Shaping a nanobody to fit BlaI

How can a binder grip a surface where oily side chains lie among lysines, glutamates and exposed backbone? It has to cover the nonpolar parts while leaving each polar group either a partner or access to water. That is the problem posed by this site on BlaI, a regulatory protein from Roseburia.

Target sequence: MKNIELSACEEMIMTIIWNNEAELDLAAVMTQTNERYHTAWKPQTVSTFLARAKKKGFLASYQKGRYSYYQPLVSKEEYRKMKLLALLTQFYDNDREAMKKDIMA

Starting nanobody: EVQLVESGGGLVQPGGSLRLSCVGSGRLSDFKYMGWYRQAPGQEPEFLARILSDGRTFYADSVKGRFTISRDLAKSTVYLQMDYLKPEDTAVYYCNAGYYGGAAEAWGQGTQVTVSS

Computed backbone of the complex, before any changes:
């Protein structure tokens, strides 16, 4: 079995894309990521993270005019459920009540 | 637990074709999606194609136009038709399947595809 996971930087990029109703081009992703996370990423850095997310199957791109736009292949809701279940399995031994207790504390 | 078994790999010359099959132990309609990844030695897995429960398909740019994902619900089988194969397509090909709300995707054991003259 292979676990396909986003890196922390890839999650930051995907979060920007998921939180936007309209699909974004690279410049918009870069600008919004830098603003939200107080980074100074350059276009090449953002392009690398986008390419990695695409290769992992979380993101697709398409051409519209001379610009590439990005569409998520996994919804934010799907991704957060995956992360919650991974935490449950790894750290709670599948004890949902223990996890609920920690969340409600 | 859902089990997936890939088949159809082998040695093929550049420009040739192969069709991979992935047989599931359950009904394919129970999955929200099924798809194909590949992994070459020393590289991370690469997404290739996905088919959703409603029949929509998605493809990686590297294979768009050459690979086609399809399914046969009666046989519980998903296919990857690979045309115009190139040496860079050499890899182990994995089928996967998932459903919303699951932490783990089901994965097959893989089938080797080698494109060489």
């Amino acid at each position: 079995m292979k676990n396909i996971e986003l890196s922390a930087c890839e999650e930051m990029i995907m979060t920007i894309i998921w939180n936007n109703e309209a699909e974004l081009d690279l410049a918009a992703v870069m600008t919004q990521t830098n603003e939200r996370y107080h980074t100074a990423w350059k276009p090449q850095t953002v392009s690398t993270f986008l390419a990695r997310a695409k290769k992992k199957g979380f993101l697709a791109s398409y051409q519209k005019g001379r610009y590439s736009y990005y569409q998520p292949l996994v919804s934010k809701e799907e991704y957060r459920k995956m992360k919650l279940l991974a935490l449950l399995t790894q750290f709670y031994d599948n004890d949902r009540e223990a996890m609920k207790k920690d969340i409600m504390a | 637990e859902v089990q997936l078994v890939e088949s159809g790999g082998g040695l093929v010359q550049p420009g040739g074709s192969l069709r991979l099959s992935c047989v599931g132990s359950g009904r394919l309609s129970d999955f929200k999606y099924m798809g194909w990844y590949r992994q070459a030695p020393g590289q991370e897995p690469e997404f290739l194609a996905r088919i959703l429960s409603d029949g929509r398909t998605f493809y990686a740019d590297s294979v768009k136009g050459r690979f086609t994902i399809s399914r046969d619900l009666a046989k519980s089988t998903v296919y990857l038709q690979m045309d115009y194969l190139k040496p860079e397509d050499t890899a182990v090909y994995y089928c996967n399947a998932g459903y919303y709300g699951g932490a783990a995707e089901a994965w097959g054991q893989g089938t080797q595809v080698t494109v060489s003259s």

All structures and binding effects here are computed, not measured. Numbering runs sequentially along each chain, without an antibody scheme.

At the start, the nanobody's framework does much of the work. Its Y37 and W107 rest on target I4, its F47 pairs backbones with target K55, and its D61 forms a salt bridge with target K54. This design is the current lead until a variant beats it. Substitutions are always in the binder, and the residues they touch belong to the target.

Q: In CDR2, R50 hydrogen-bonds to the backbone of target G57, while in CDR3, G101 grazes K81 and L85 and G102 grazes M82 and L85. Is binding diminished in the R50->P/G101->D/G102->H variant?

A: Yes, predicted binding is greatly diminished. No reliable pose emerges to explain it. Proline may distort the strand at 50, or the glycine replacements may strain CDR3.

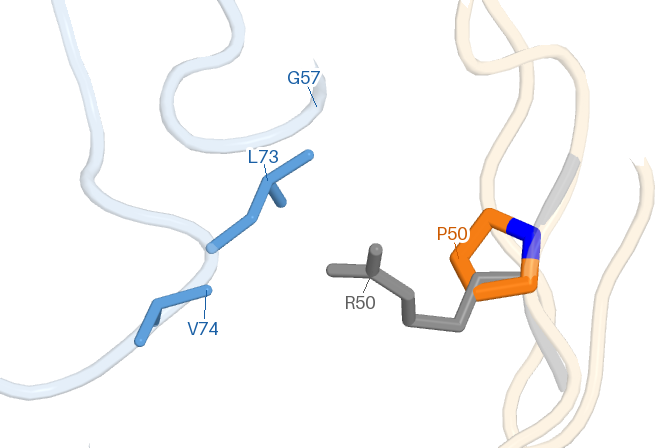
R50->P is laid onto the earlier pose near target G57, L73 and V74, with the old side chain gray, the new orange and the target blue. Dashes in these pictures mark polar contacts in a single prediction; the discussion ignores those that don't recur across predictions.

Q: Neither L52 nor A104 holds a steady contact. Does L52->H/A104->I weaken the interaction?

A: No, the modelled interaction tightens, and this becomes the current lead. I104 rests on target L85, while H52 only brushes L73. Burying more nonpolar surface is a likely benefit, though the round does not separate the two substitutions.

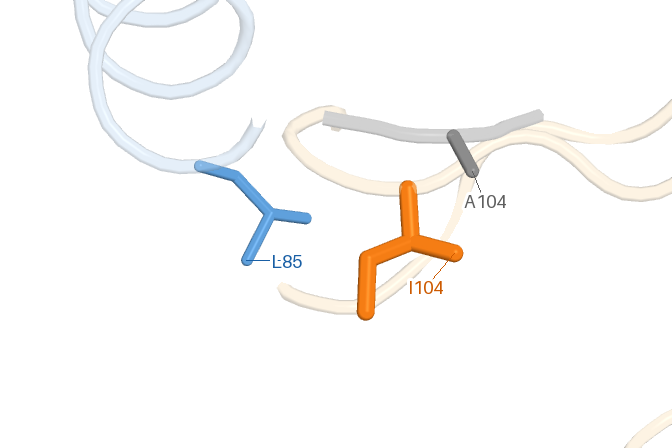
A104->I is shown beside target L85.

Q: K32, in CDR1, forms a salt bridge with target E78, and A103 sits against K81. Does binding survive K32->L/A103->L intact?

A: No, it is predicted to weaken sharply. The variant cannot be placed with confidence. Leucine cannot pair with E78's charge, which may matter, but the added bulk at 103 could also contribute.

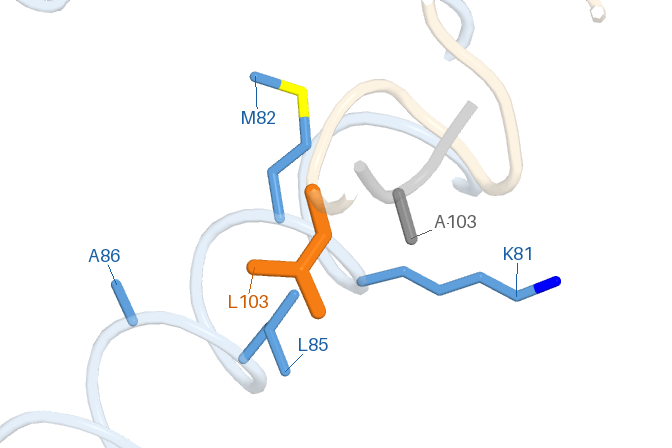
A103->L is laid onto the earlier pose among target K81, M82, L85 and A86.

Q: G101 skims target E78, and A103 leans on K81. Is binding diminished by G101->A/A103->V?

A: No, predicted binding is about the same, and the current lead stays. A101 meets V74 and V103 meets M82. Binder R50 and D61 gain hydrogen bonds, but binder K32 loses its salt bridge, so gains and losses may cancel.

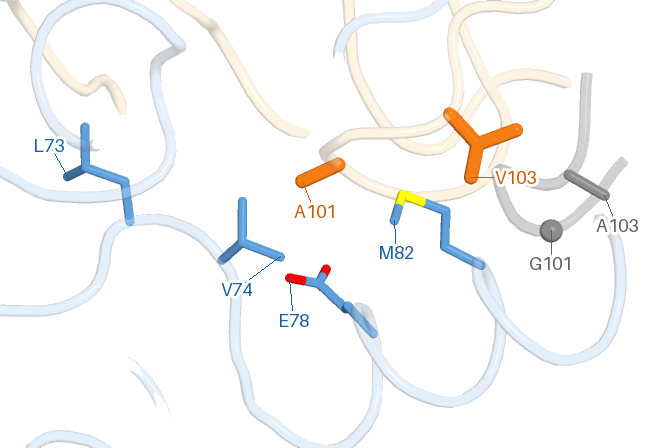
G101->A and A103->V appear with target L73, V74, E78 and M82.

Q: R56 lightly touches target Q71, as G102 does M82. Does R56->Y/G102->K weaken the interaction?

A: Yes, it weakens the computed interaction. Although binder A103 picks up target L85, neither new side chain finds a steady partner. The contacts do not clearly explain the drop.

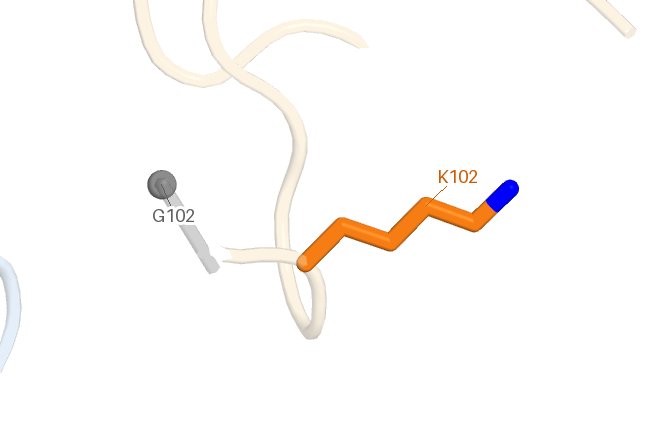
G102->K is shown with no target residue close enough to draw.

Q: K32 pairs with target E78, and A103 contacts K81. Does binding survive K32->F/A103->G intact?

A: No, predicted binding weakens. F32 lies against E78 without a salt bridge, G103 only grazes L85, and binder I104 slips off L85. Lost charge pairing and looser packing are both plausible causes.

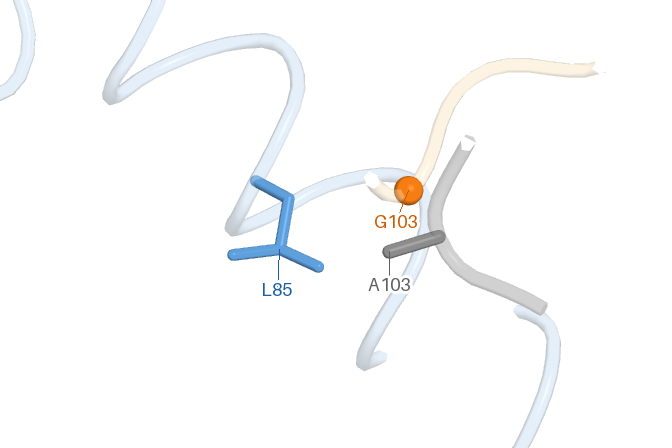
A103->G is shown near target L85.

Q: G102 brushes target M82, A103 rests on K81, and E105 has no steady partner. Is binding diminished in the G102->P/A103->F/E105->S variant?

A: No, it is predicted to be enhanced, and all three carry forward. P102 nestles against target I4 and F58. F103 contacts E5, M82 and A86 and hydrogen-bonds to N3 through its backbone, while S105 stays free. Proline may stiffen CDR3 in a shape that suits the target's N-terminal loop.

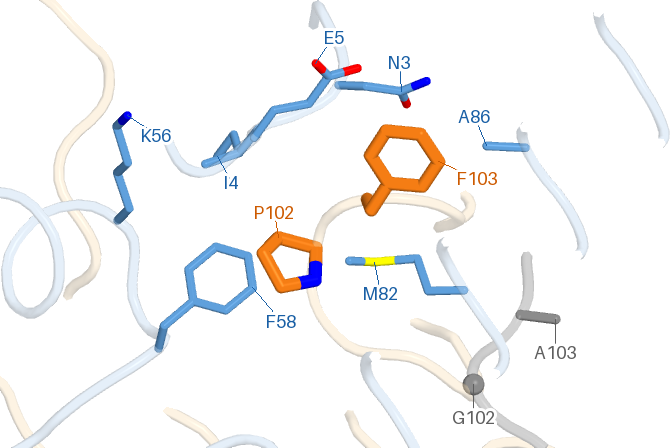
G102->P and A103->F appear among target N3, I4, E5, F58, M82 and A86.

Q: P102 sits on target I4 and F58, and I104 on M82 and L85. Does P102->R/I104->V weaken the interaction?

A: Yes, the modelled interaction weakens. R102 makes no lasting contact, and the shorter V104 keeps only L85. A long, charged side chain probably fits poorly where proline met nonpolar residues.

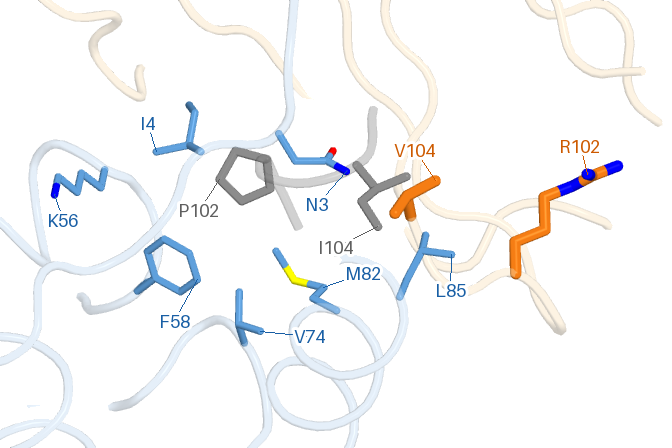
P102->R and I104->V appear with target I4, F58, M82 and L85.

Q: Binder F58 touches target L73, P102 touches target I4 and F58, and F103 engages N3, E5, M82 and A86. Does binding survive F58->K/P102->L/F103->L intact?

A: Yes, it is predicted to be essentially intact, and the current lead is kept. K58 still lies on L73, L102 meets target F58 and V74, and L103 meets M82 and L85. The leucines and lysine's hydrocarbon stem seem to supply comparable packing, perhaps helped by binder D61's new hydrogen bonds to target S61.

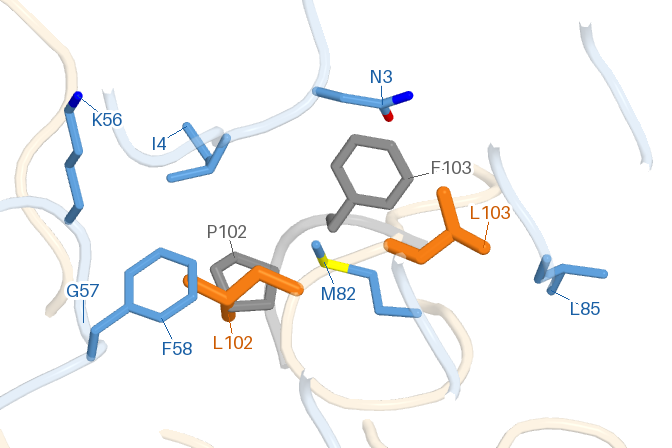
P102->L and F103->L appear with target I4, F58, M82 and L85.

Q: M34 has no steady contact, Y100 spans target K81, M82 and L85, and P102 covers I4 and F58. Is binding diminished by M34->T/Y100->G/P102->G?

A: Yes, predicted binding is diminished. T34 and G100 hold nothing, and G102 merely skims E78. The glycines remove packing surface and probably make the loop more mobile.

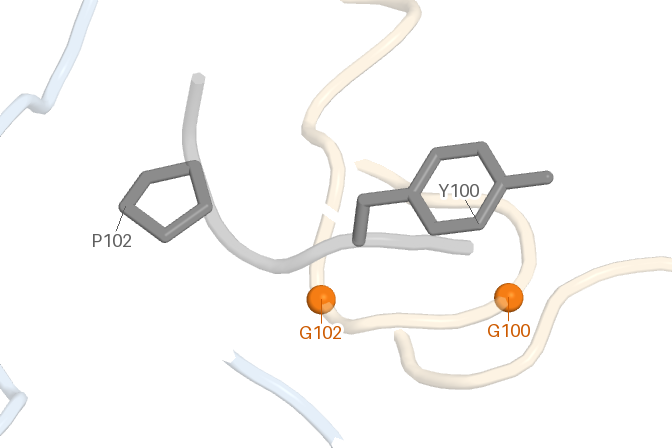
Y100->G and P102->G are shown with no target residue within drawing range.

Q: R50 hydrogen-bonds to the backbone of target G57 and L73, and Y100 lies along K81, M82 and L85. Does R50->N/Y100->W weaken the interaction?

A: Yes, the computed interaction weakens. N50 scarcely reaches L73, and W100 retains only L85. Asparagine seems to give up the hydrogen bonds with little in return, and tryptophan may fit the helix less well than tyrosine.

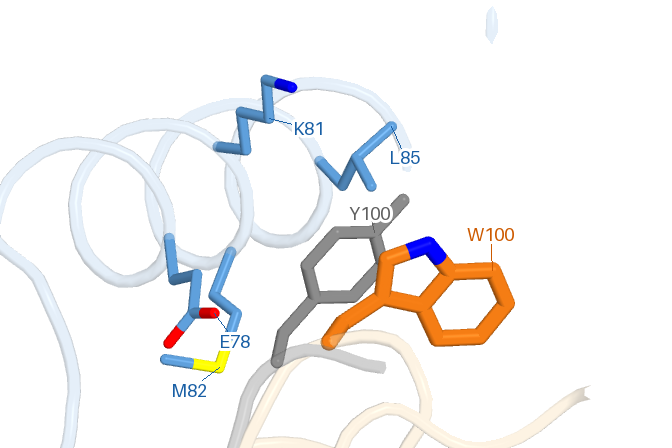
Y100->W is shown with target E78, K81, M82 and L85.

Q: R50 bonds to target G57 and L73, while F103 bonds to N3 and touches E5, M82 and A86. Does binding survive R50->L/F103->A intact?

A: Yes, and it is predicted to improve, making this the current lead. L50 rests on L73. A103 keeps N3 and M82 and pairs backbones with I4. Binder Y33 and S105 gain hydrogen bonds to target L73 and N3 respectively, though binder I104 leaves L85. Leucine may replace polar bonds with useful packing, and alanine may let the backbones draw closer.

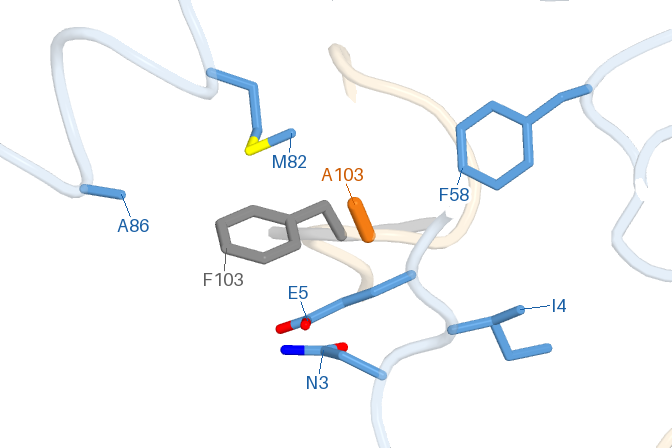
F103->A appears among target N3, I4, E5, F58, M82 and A86.

Q: Y33 hydrogen-bonds to target L73 and E78, P102 pairs backbones with I4 and touches F58, and S105's backbone bonds to N3. Is binding diminished in the Y33->R/P102->W/S105->E variant?

A: Yes, modelled binding is diminished. R33 forms a salt bridge with E78, but W102 and E105 only graze K81 and M82, and binder Y100 loses much of its hold on the helix. The new charge pair apparently cannot offset a displaced CDR3.

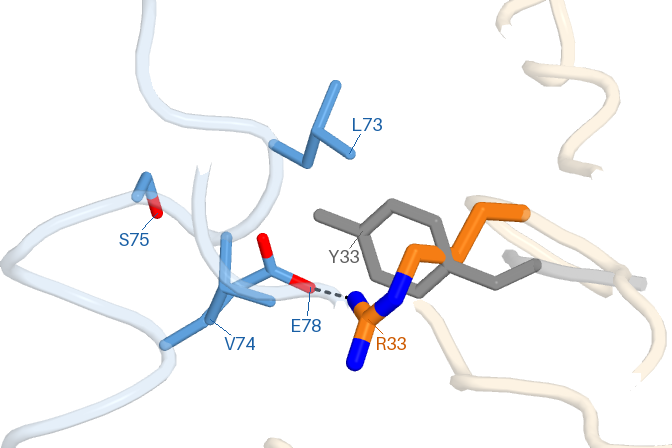
Y33->R is shown with target L73, V74, S75 and E78.

Q: Y33 links target E78 and the L73 backbone, and S105 bonds to N3. Does Y33->W/S105->T weaken the interaction?

A: Yes, it is expected to weaken. W33 has no steady contact, and T105 barely reaches N3. Both substitutions look conservative, but tryptophan lacks tyrosine's hydroxyl, and threonine's branch may shift the backbone.

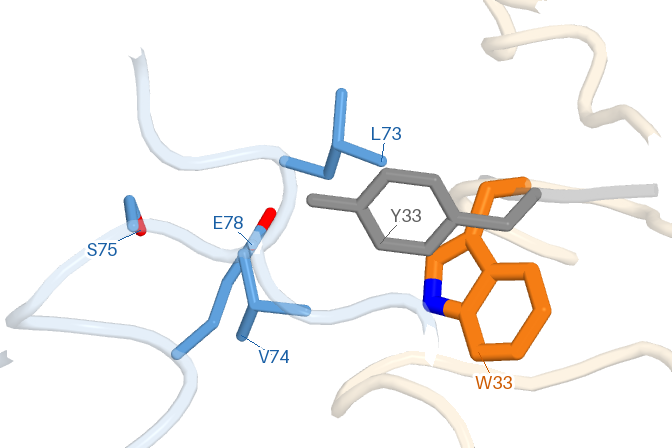
Y33->W is shown with target L73, V74, S75 and E78.

Q: K32 makes its salt bridge to target E78, and P102 holds I4 and F58. Does binding survive K32->Y/P102->G intact?

A: No, predicted binding falls steeply. Y32 touches E78 without pairing charges, and G102 just brushes L85. Binder Y33 loses its bond to target L73 and binder L50 its packing there, suggesting that the disturbance spreads.

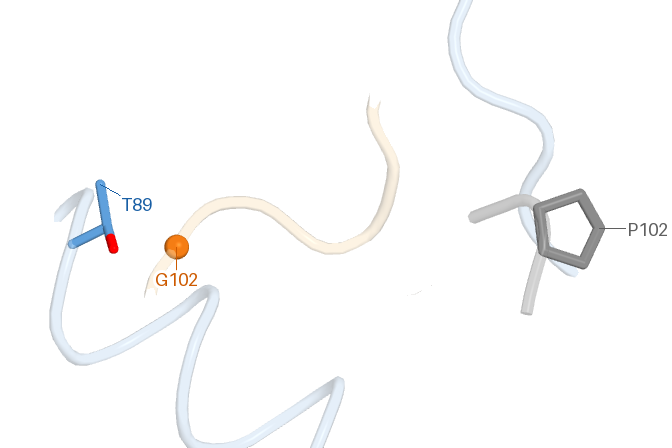
P102->G is shown with target T89.

Q: Y33 bonds to target L73 and E78, and binder F58 lies on L73. Is binding diminished by Y33->L/F58->L?

A: Yes, it is greatly diminished in the prediction. L58 still contacts L73, but L33 only skims V74 and E78. Losing tyrosine's reach and hydrogen bonds is the likelier cause, though it is not tested alone.

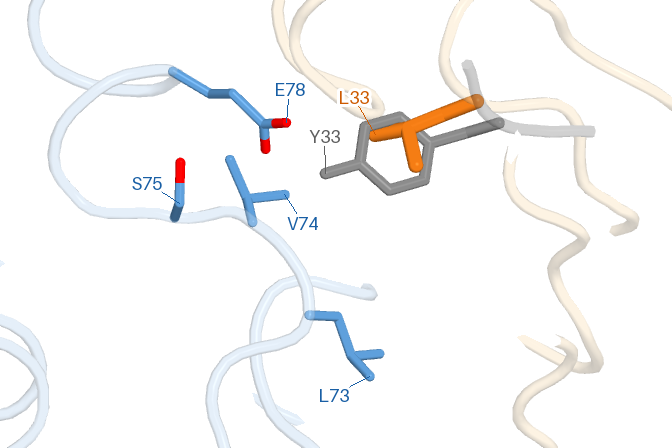
Y33->L is shown with target L73, V74, S75 and E78.

Q: Y100 covers target E78, K81, M82 and L85, while A103 bonds to N3 and I4 and touches M82. Does Y100->D/A103->W weaken the interaction?

A: Yes, the modelled interaction weakens severely. D100 gains a salt bridge with K81 but sits near the like charge of E77. W103 lies on E78 and M82 without the backbone bonds, and binder P102 loses I4. The salt bridge seems a poor exchange for the ring's packing and the loop's backbone pairing.

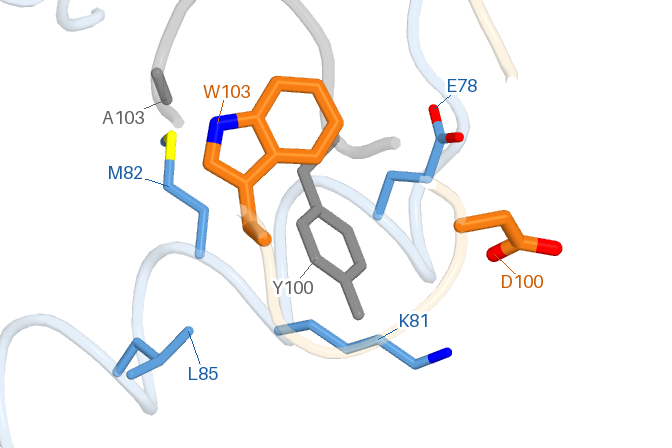
Y100->D and A103->W appear with target E78, K81, M82 and L85.

Q: L50 rests on target L73, H52 has no steady partner, and P102 holds I4 and F58. Does binding survive L50->R/H52->L/P102->G intact?

A: No, restoring these starting residues greatly weakens predicted binding. R50 bonds to the G57 backbone, L52 and G102 hold nothing, and binder Y33 loses L73 and E78. As in the other P102->G rounds, a looser CDR3 is a plausible contributor.

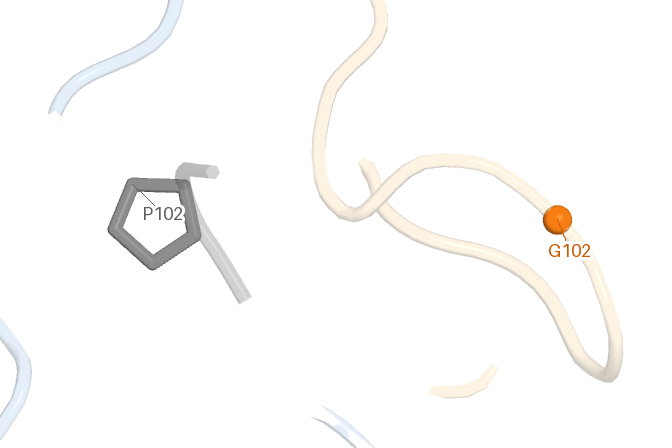
P102->G is shown with no target residue near enough to draw.

The best design overall comes from the R50->L/F103->A round and is predicted to bind far better than the start. It carries R50->L/L52->H/G102->P/A104->I/E105->S, with position 103 back at alanine.

Final sequence: EVQLVESGGGLVQPGGSLRLSCVGSGRLSDFKYMGWYRQAPGQEPEFLALIHSDGRTFYADSVKGRFTISRDLAKSTVYLQMDYLKPEDTAVYYCNAGYYGPAISAWGQGTQVTVSS

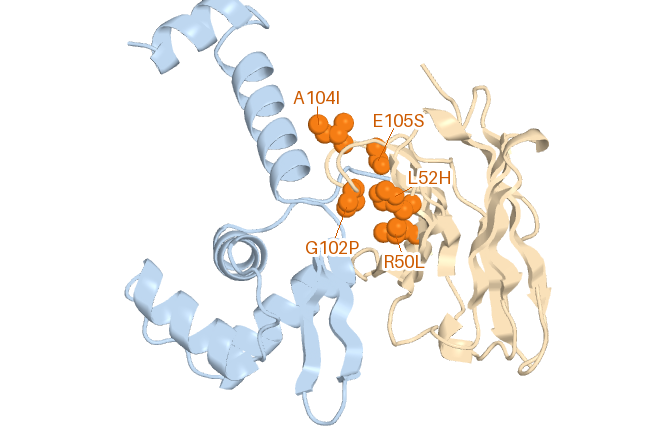
The final complex shows the target in pale blue and the binder in pale orange, with side chains that differ from the start as orange spheres.

What does this target want? Since substitutions came in groups, preferences at single positions are inferences. The predictions favor a lysine at binder 32 to pair with target E78, a tyrosine at 33 to hydrogen-bond to E78 and the L73 backbone, and a leucine at 50 to cover L73. Binder framework residues Y37, F47, D61 and W107 support this arrangement, though none was varied.

In CDR3, they favor tyrosine at 100 along the target helix and isoleucine at 104 against target M82. Position 102 suits a compact nonpolar residue against target I4 and F58, with proline in the best design and leucine tolerated in one combination. Alanine at 103 and serine at 105 appear to leave room for backbone hydrogen bonds to the target's N-terminal loop.

The predictions argue against removing the charge at binder 32, replacing the tyrosine at 33 or 100, or putting glycine, tryptophan or a long basic side chain at 102. Here, a new salt bridge does not appear to repay lost packing and backbone pairing.